Designing a nanobody against a YbjN domain-containing protein

Our target is a YbjN domain-containing protein from Catalimonadaceae: MDLLQFLQNLAEELEGSFSEYDEHTSVIVVPMKDGRFQSVQGKIHSLDDQDTKMITFTSKVCPYYHQMDLVDFMTENKKMIFSKFTVDNTFIKTEASVFLEFVSDHNKNFLKDMIHEVAEMADKWEHKLTGLDVF

Our starting binder is a nanobody: QVQLVESGGGLVQAGGSLRLSCAASGSISSFYRMGWYRQAPGKQRELVAAIIFGVSINYADSVKGRFTLSRDNAKNTVYLQMNSLKPEDTAVYYCNVLKGRDYWGQGTQVTVSS

Predicted complex (target, then binder):
């Protein structure tokens, strides 16, 4: 089973959907509570030795601006099991990385839990920012 | 801790205007969301308008085109300009900030008479 077929099967087991963007980038859409959905991007990249490949799963939370106080996201990181909030110059994201060889049936349940946490924590905070649930 | 001070509420005839102000302790640029909610008697508190910093300004459908949310970062203040007011806009208006948790002002009464 090739990598893309494995990720598609995994997305189906999460009751979501799978899309390939290009040969190194895929998206898994994961159902969340209240009929929402969250997209998780999987991106393949090589380490410096060129023989070792990683896949990084990310989900967007919100745009980042440099005056933003990040302490709440850092505090939330202590509670997360498989993934962390990260920031780049553009976005706050949830993120987890594994060696590409780890993406196999032997690790399927771990991968499902990891991808679900990436989605769920991004969805939770993205929805919190809307202000619709402050009651 | 964030302290919020609302002002600008009052009584106004239908079709009139009011401008609400909310001054915050501390830099509003560090907040995740800042804006206004309202609560009419016997109803749930509802979002009126909010700035989600770095993302958007969101308005309730019932106020779009009539209300405008703006900010002054130097004064750590957001403003709600309320035009074309209707009796159904009568409520207590609360300033709200999200920074780690939600912070609320004490509320300011807006009453729109027919």
């Amino acid at each position: 089973m090739d990598l893309l077929q494995f990720l598609q099967n995994l997305a189906e087991e999460l009751e979501g959907s799978f899309s390939e963007y290009d040969e190194h980038t895929s998206v898994i859409v994961v159902p969340m509570k209240d009929g929402r959905f969250q997209s998780v991007q999987g991106k393949i990249h090589s380490l410096d030795d060129q023989d070792t490949k990683m896949i990084t799963f990310t989900s967007k939370v919100c745009p980042y601006y440099h005056q933003m106080d990040l302490v709440d996201f850092m505090t939330e990181n202590k509670k997360m099991i498989f993934s962390k909030f990260t920031v780049d110059n553009t976005f706050i994201k949830t993120e987890a990385s594994v060696f590409l060889e780890f993406v196999s049936d032997h690790n399927k349940n771990f991968l499902k839990d990891m991808i679900h946490e990436v989605a769920e924590m991004a969805d939770k905070w993205e929805h919190k920012l809307t202000g619709l649930d402050v009651f | 801790q964030v302290q919020l001070v609302e002002s600008g509420g009052g009584l106004v005839q239908a079709g009139g205007s009011l401008r609400l102000s909310c001054a915050a302790s501390g830099s509003i640029s560090s907040f995740y969301r800042m804006g206004w909610y309202r609560q009419a008697p016997g109803k749930q508190r509802e979002l009126v308008a909010a700035i989600i910093f770095g993302v958007s300004i969101n308005y309730a459908d019932s106020v779009k085109g009539r209300f405008t949310l703006s900010r002054d970062n130097a004064k750590n203040t957001v403003y709600l300009q309320m035009n074309s007011l209707k009796p159904e806009d009568t409520a207590v208006y609360y300033c709200n900030v999200l920074k780690g948790r939600d912070y609320w002002g004490q509320g300011t009464q807006v009453t729109v008479s027919s």

The site has two neighboring stretches of the target. One runs from a strand at Cys62, through a loop carrying Asp69, into a helix with Asp72 and Phe73. The other runs from a helix bearing Lys128 and Leu129 into the tail ending at Phe135.

All structures and binding outcomes here are computed, and none has been measured. Numbering is sequential along each chain, and mutations are always in the binder. We compare each design with the best so far, the reference, beginning with the starting nanobody, which has no reliable pose.

We begin with Phe31 to Tyr, Arg33 to Lys and Gly54 to Asp, which together are predicted to be detrimental to binding. Neither version docks convincingly, so contacts cannot tell us why. We keep the start.

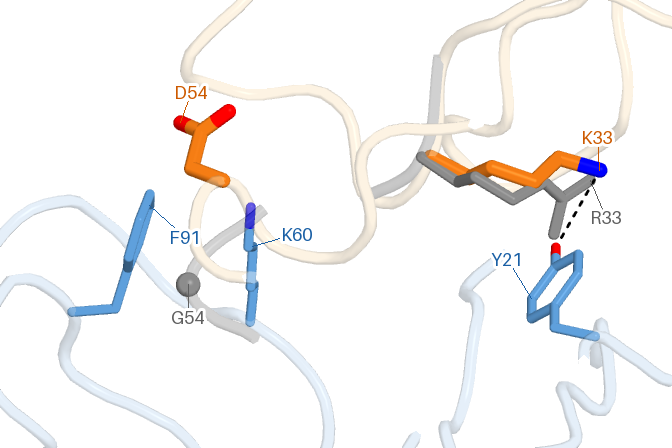
Arg33 to Lys and Gly54 to Asp near target Tyr21, Lys60 and Phe91, with the old binder overlaid on the new pose, old side chains gray, new ones orange and target residues blue. These views use one predicted model apiece and draw its polar contacts as dashes; a bond that most other predictions lack is treated as absent in the text.

With Ile52 to Leu and Gly54 to Pro, both in CDR2, the binder is expected to engage the target about as strongly as the reference. There is still no dependable interface to interpret, and we drop both.

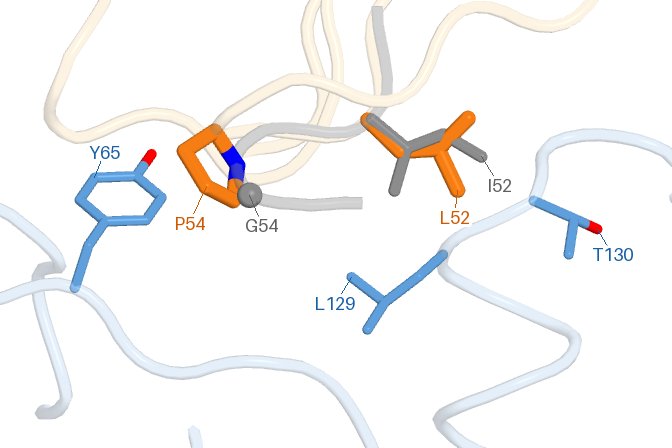
Ile52 to Leu and Gly54 to Pro, with target Tyr65, Leu129 and Thr130.

Given Phe53 to Leu in CDR2 and Asp102 to Glu in CDR3, we would expect improved binding. A credible pose appears, with Leu53 against the target's Cys62, Tyr65, Met68 and Leu129, and Glu102 against its Phe135. Leucine plausibly suits that hydrophobic patch, though we cannot divide the credit. This becomes the reference.

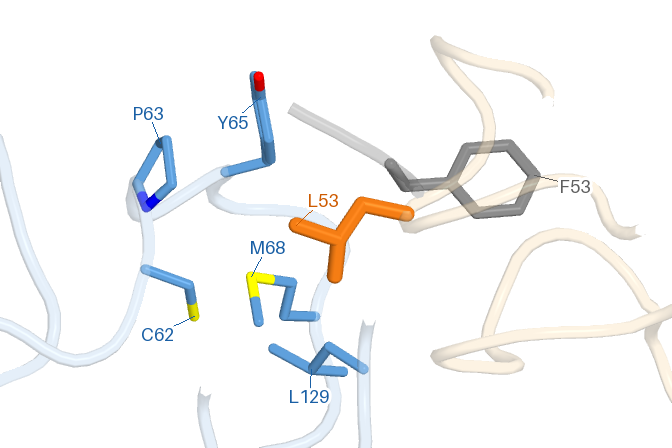
Phe53 to Leu, with target Cys62, Tyr65, Met68 and Leu129.

Next, Tyr32 to Leu in CDR1 and Lys99 to Ser in CDR3 are predicted to be beneficial. Tyr32 hydrogen-bonded to the target's Asp69 backbone and lay against Asp72, Phe73, Trp125 and Leu129. Leu32 instead joins Leu53 on the hydrophobic patch. Lys99 only grazed the target, whereas Ser99 forms a backbone hydrogen bond with Asp69. Either change may help, and we carry both forward.

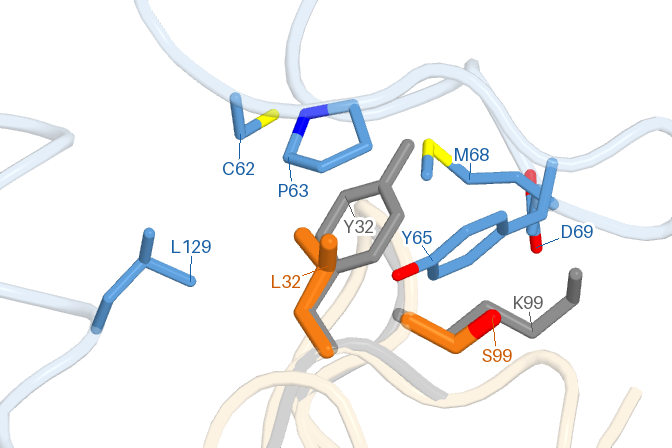
Tyr32 to Leu and Lys99 to Ser, old binder overlaid on the new pose, with target Tyr65, Met68, Asp69 and Leu129.

The design with Ser29 to Thr, Ser30 to Arg and Arg101 to Gly is modelled to bind far more strongly than the reference. Thr29, like the serine, hardly reaches the target. Ser30 touched the target's Tyr65 and Gln67, while Arg30 hydrogen-bonds to the backbones of Gln67 and Asp69 and forms a salt bridge with Asp69.

Gly101 trades arginine's packing on Asp69 and Asp72 for a backbone hydrogen bond to Asp72. Elsewhere, the binder's Leu32 shifts toward Phe73, and its Arg45 pairs backbones with Phe135. The gain may reflect this broader reseating, and we adopt all three mutations.

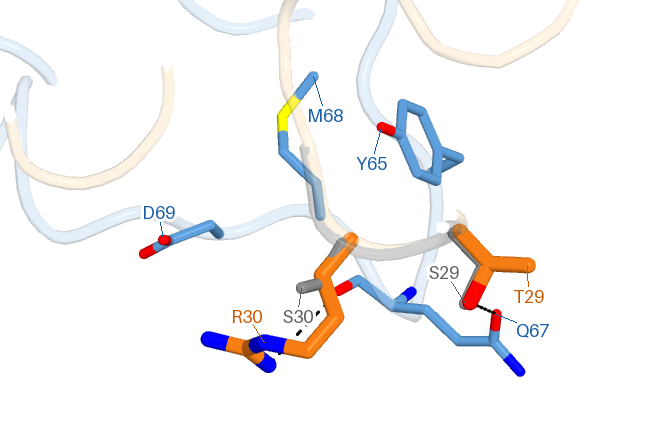
Ser30 to Arg and Ser29 to Thr, old binder overlaid on the new pose, with target Tyr65, Gln67 and Asp69.

Given Ile52 to Met, Leu53 to Phe and Asn58 to Ala, predicted binding is greatly diminished. Ile52 rested on the target's Leu129 and Thr130, Leu53 covered the hydrophobic patch, and Asn58 hydrogen-bonded to the Thr130 backbone. Now no reliable pose remains. Alanine cannot make that bond, and phenylalanine may fit poorly. The reference stays.

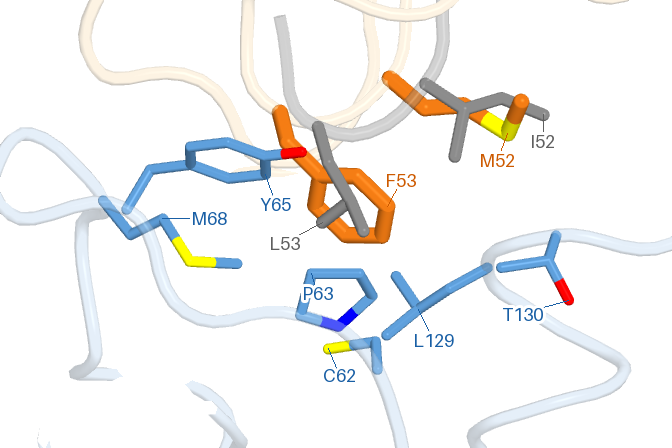
Leu53 to Phe and Ile52 to Met, with target Cys62, Tyr65, Leu129 and Thr130.

For binding, Thr29 to Ser with Arg30 to Met is predicted to be detrimental. Ser29 makes no lasting contact. Met30 keeps the backbone bond and packing with the target's Asp69, but loses the salt bridge and the bond to Gln67, which may account for the decline. We keep neither.

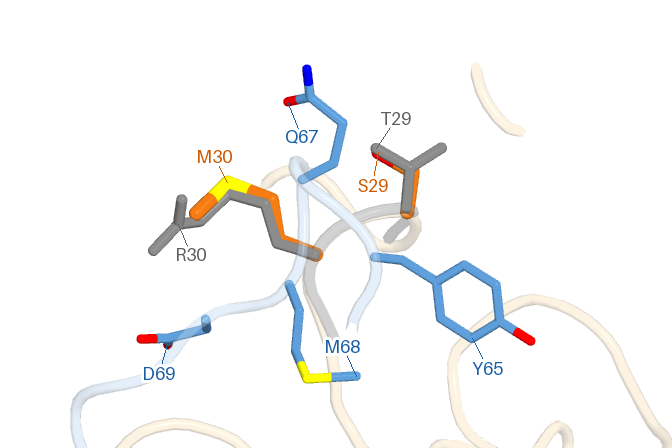
Arg30 to Met and Thr29 to Ser, with target Gln67 and Asp69.

Pair Thr29 to Ser with Phe31 to Leu, and the binder is expected to engage far less strongly than the reference. The pose becomes uncertain, although neither original residue had much contact with the target. Perhaps Phe31 supports the shape of CDR1, but the contacts don't explain this. We set it aside.

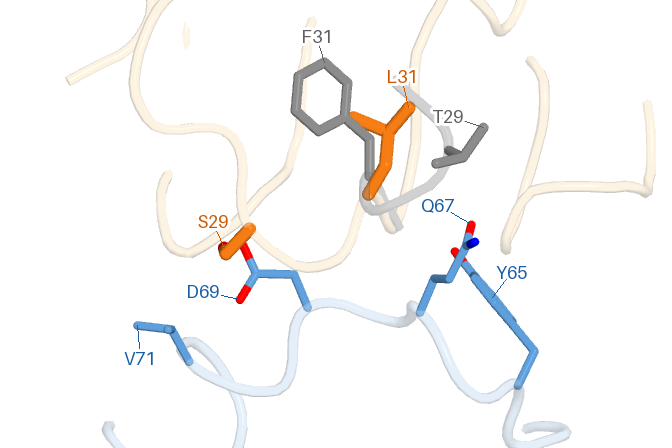
Thr29 to Ser and Phe31 to Leu, overlaid on the earlier pose, with target Gln67, Asp69 and Val71.

Given Thr29 to Arg and Arg30 to Gln, we would expect much weaker binding. Arg29 now leans on the target's Asp69, but Gln30 only brushes it, losing the salt bridge and hydrogen bonds. Moving the positive charge next door apparently cannot replace them, so the reference stands.

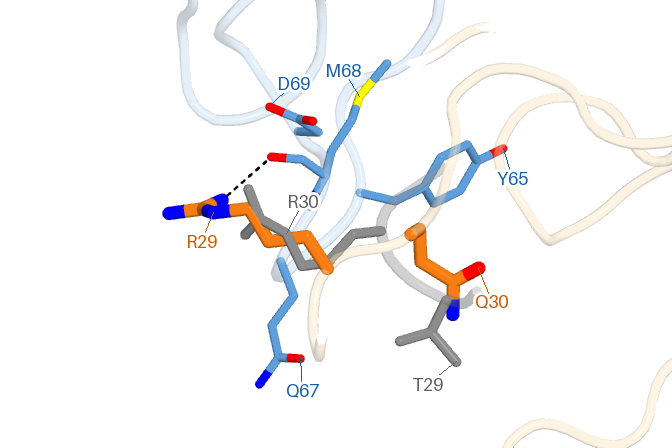
Arg30 to Gln and Thr29 to Arg, with target Gln67 and Asp69.

Arg30 to Tyr, Leu32 to Phe and Ser99 to Gly are together predicted to be highly detrimental. Tyr30 lies against the target's Gln67 and Met68 without arginine's polar bonds, Phe32 keeps leucine's hydrophobic partners but leaves Asp72, and Gly99 loses serine's hydrogen bond to Asp69. The binder's Arg33 gains a salt bridge with Asp133, seemingly too little to offset releasing Asp69. We discard these.

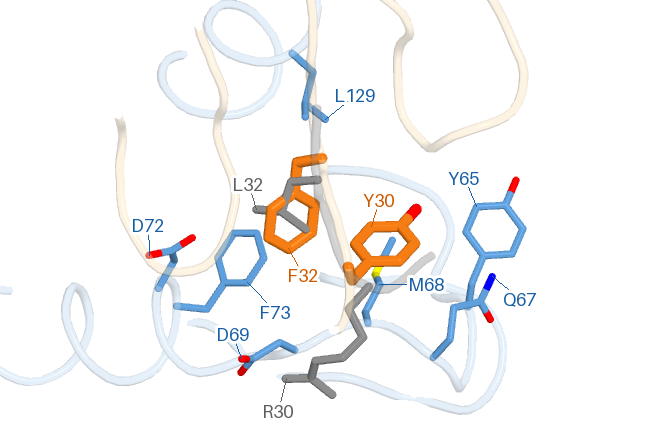
Leu32 to Phe and Arg30 to Tyr, with target Met68, Asp69, Phe73 and Leu129.

With Thr29 to Glu and Arg30 to Ser, the binder is modelled to engage about as strongly as the reference. Glu29 just skims the target's Gln67, as threonine did. Ser30 loses the salt bridge but keeps the backbone bond with Asp69, while framework contacts rearrange along the target's tail. So arginine seems dispensable in this setting, though why this fares better than the Met30 design is unclear. The reference is unchanged.

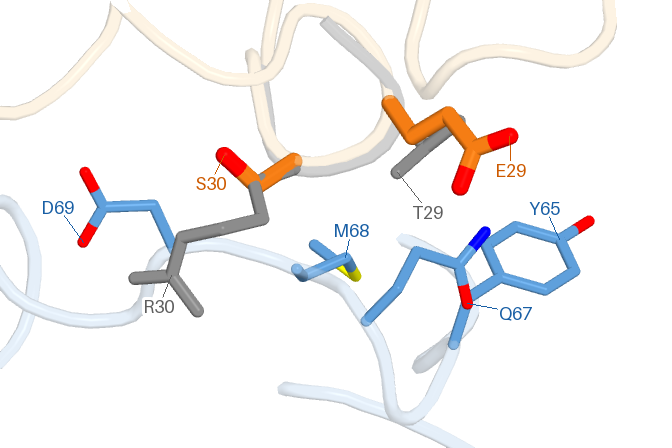
Arg30 to Ser and Thr29 to Glu, with target Gln67 and Asp69.

Given Asn58 to Arg and Leu98 to Val, expected binding falls sharply. Asn58 bonded to the target's Thr130 backbone and Leu98 lay along its Lys128, and now there is no trustworthy pose. Arginine may be too long, or valine too short. We keep neither.

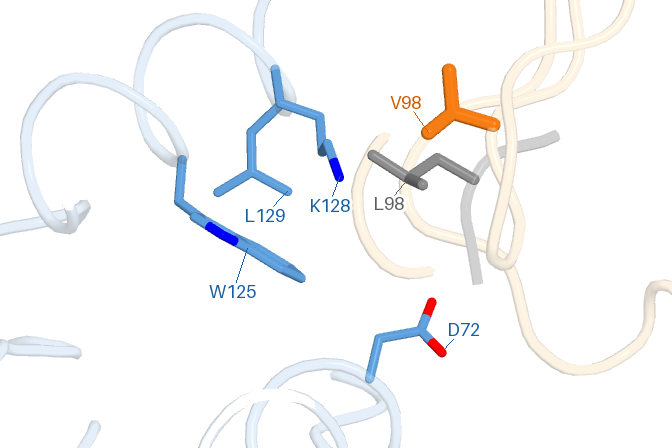
Leu98 to Val, with target Trp125, Lys128 and Leu129.

Arg30 to Ser, Leu32 to Asn and Ser99 to Lys are predicted to be very detrimental. Asn32 hydrogen-bonds to the target's Asp69 backbone and Lys99 forms a salt bridge with its side chain, but Leu32's packing is gone and Ser30 lacks the backbone bond. Since Ser30 was tolerated beside Glu29, the lost hydrophobic contact is a reasonable suspect. The reference holds.

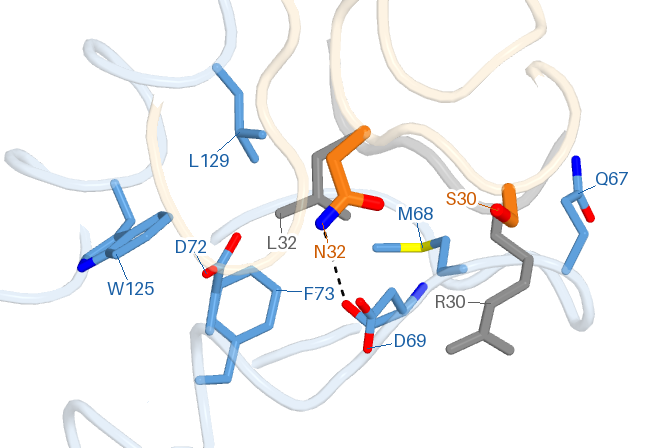
Leu32 to Asn and Arg30 to Ser, with target Met68, Asp69, Phe73 and Leu129.

The design with Arg33 to Leu and Leu98 to Ile is expected to bind far less strongly than the reference, and cannot be placed reliably. Arg33 hydrogen-bonded to the target's Lys128 backbone and touched Gly131. Leucine's side chain cannot donate that bond, and isoleucine's branching may fit Lys128 poorly. We drop both.

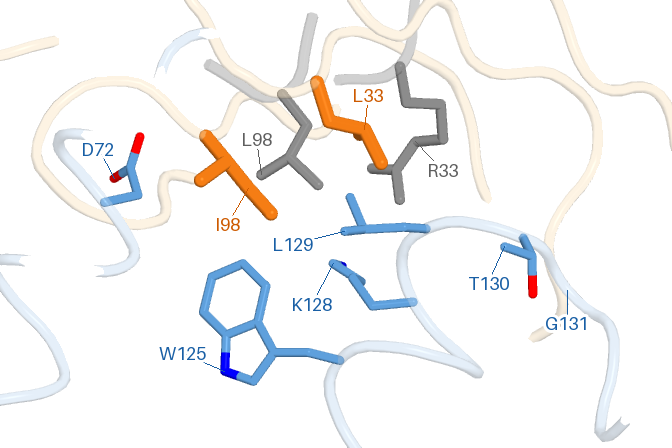
Leu98 to Ile and Arg33 to Leu, with target Lys128 and Gly131.

Given Arg30 to Trp, Ile52 to Phe and Leu98 to Glu, predicted binding is greatly diminished, with no convincing pose. The original residues held the target's Asp69 loop and the helix end around Lys128. The rings may crowd those spots, and glutamate is less suited to nonpolar packing, but we cannot separate the effects. The reference stays.

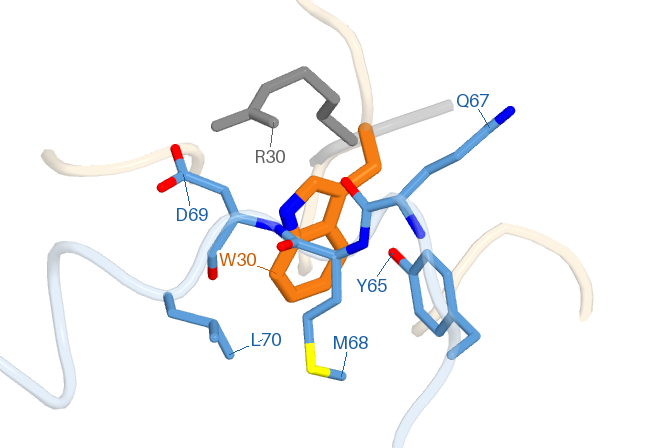
Arg30 to Trp, overlaid on the earlier pose, with target Gln67, Met68 and Asp69.

Our best design therefore carries Thr29, Arg30, Leu32, Leu53, Ser99, Gly101 and Glu102. It has a confident modelled interface and is predicted to bind far better than the start.

Its sequence is: QVQLVESGGGLVQAGGSLRLSCAASGSITRFLRMGWYRQAPGKQRELVAAIILGVSINYADSVKGRFTLSRDNAKNTVYLQMNSLKPEDTAVYYCNVLSGGEYWGQGTQVTVSS

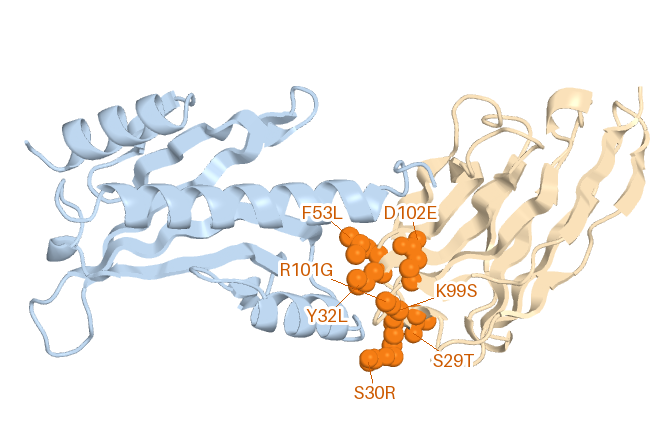
The whole final complex, target pale blue and binder pale orange, with side chains that differ from the start as orange spheres.

So what does this target want? The predictions favor leucines at binder positions 32 and 53, covering the hydrophobic surface around the target's Leu129. They favor hydrogen bonds to its acidic stretch, with position 30 pairing backbones with Asp69, Ser99 bonding to the same residue, and Gly100 and Gly101 offering their backbones to Asp72. Arginine at 30 adds a salt bridge, though serine beside Glu29 does about as well.

They also favor keeping the binder's Arg33 and Asn58 as partners for the target's backbone, Ile52 and Leu98 for packing at the helix end, and Phe31, while framework Tyr37, Gln44, Arg45, Leu47 and Trp104 hold the target's tail. They disfavor aromatic rings at 30, 32, 52 and 53, a polar residue at 32, and replacing Leu98. Because the mutations came in groups, each of these preferences remains an inference.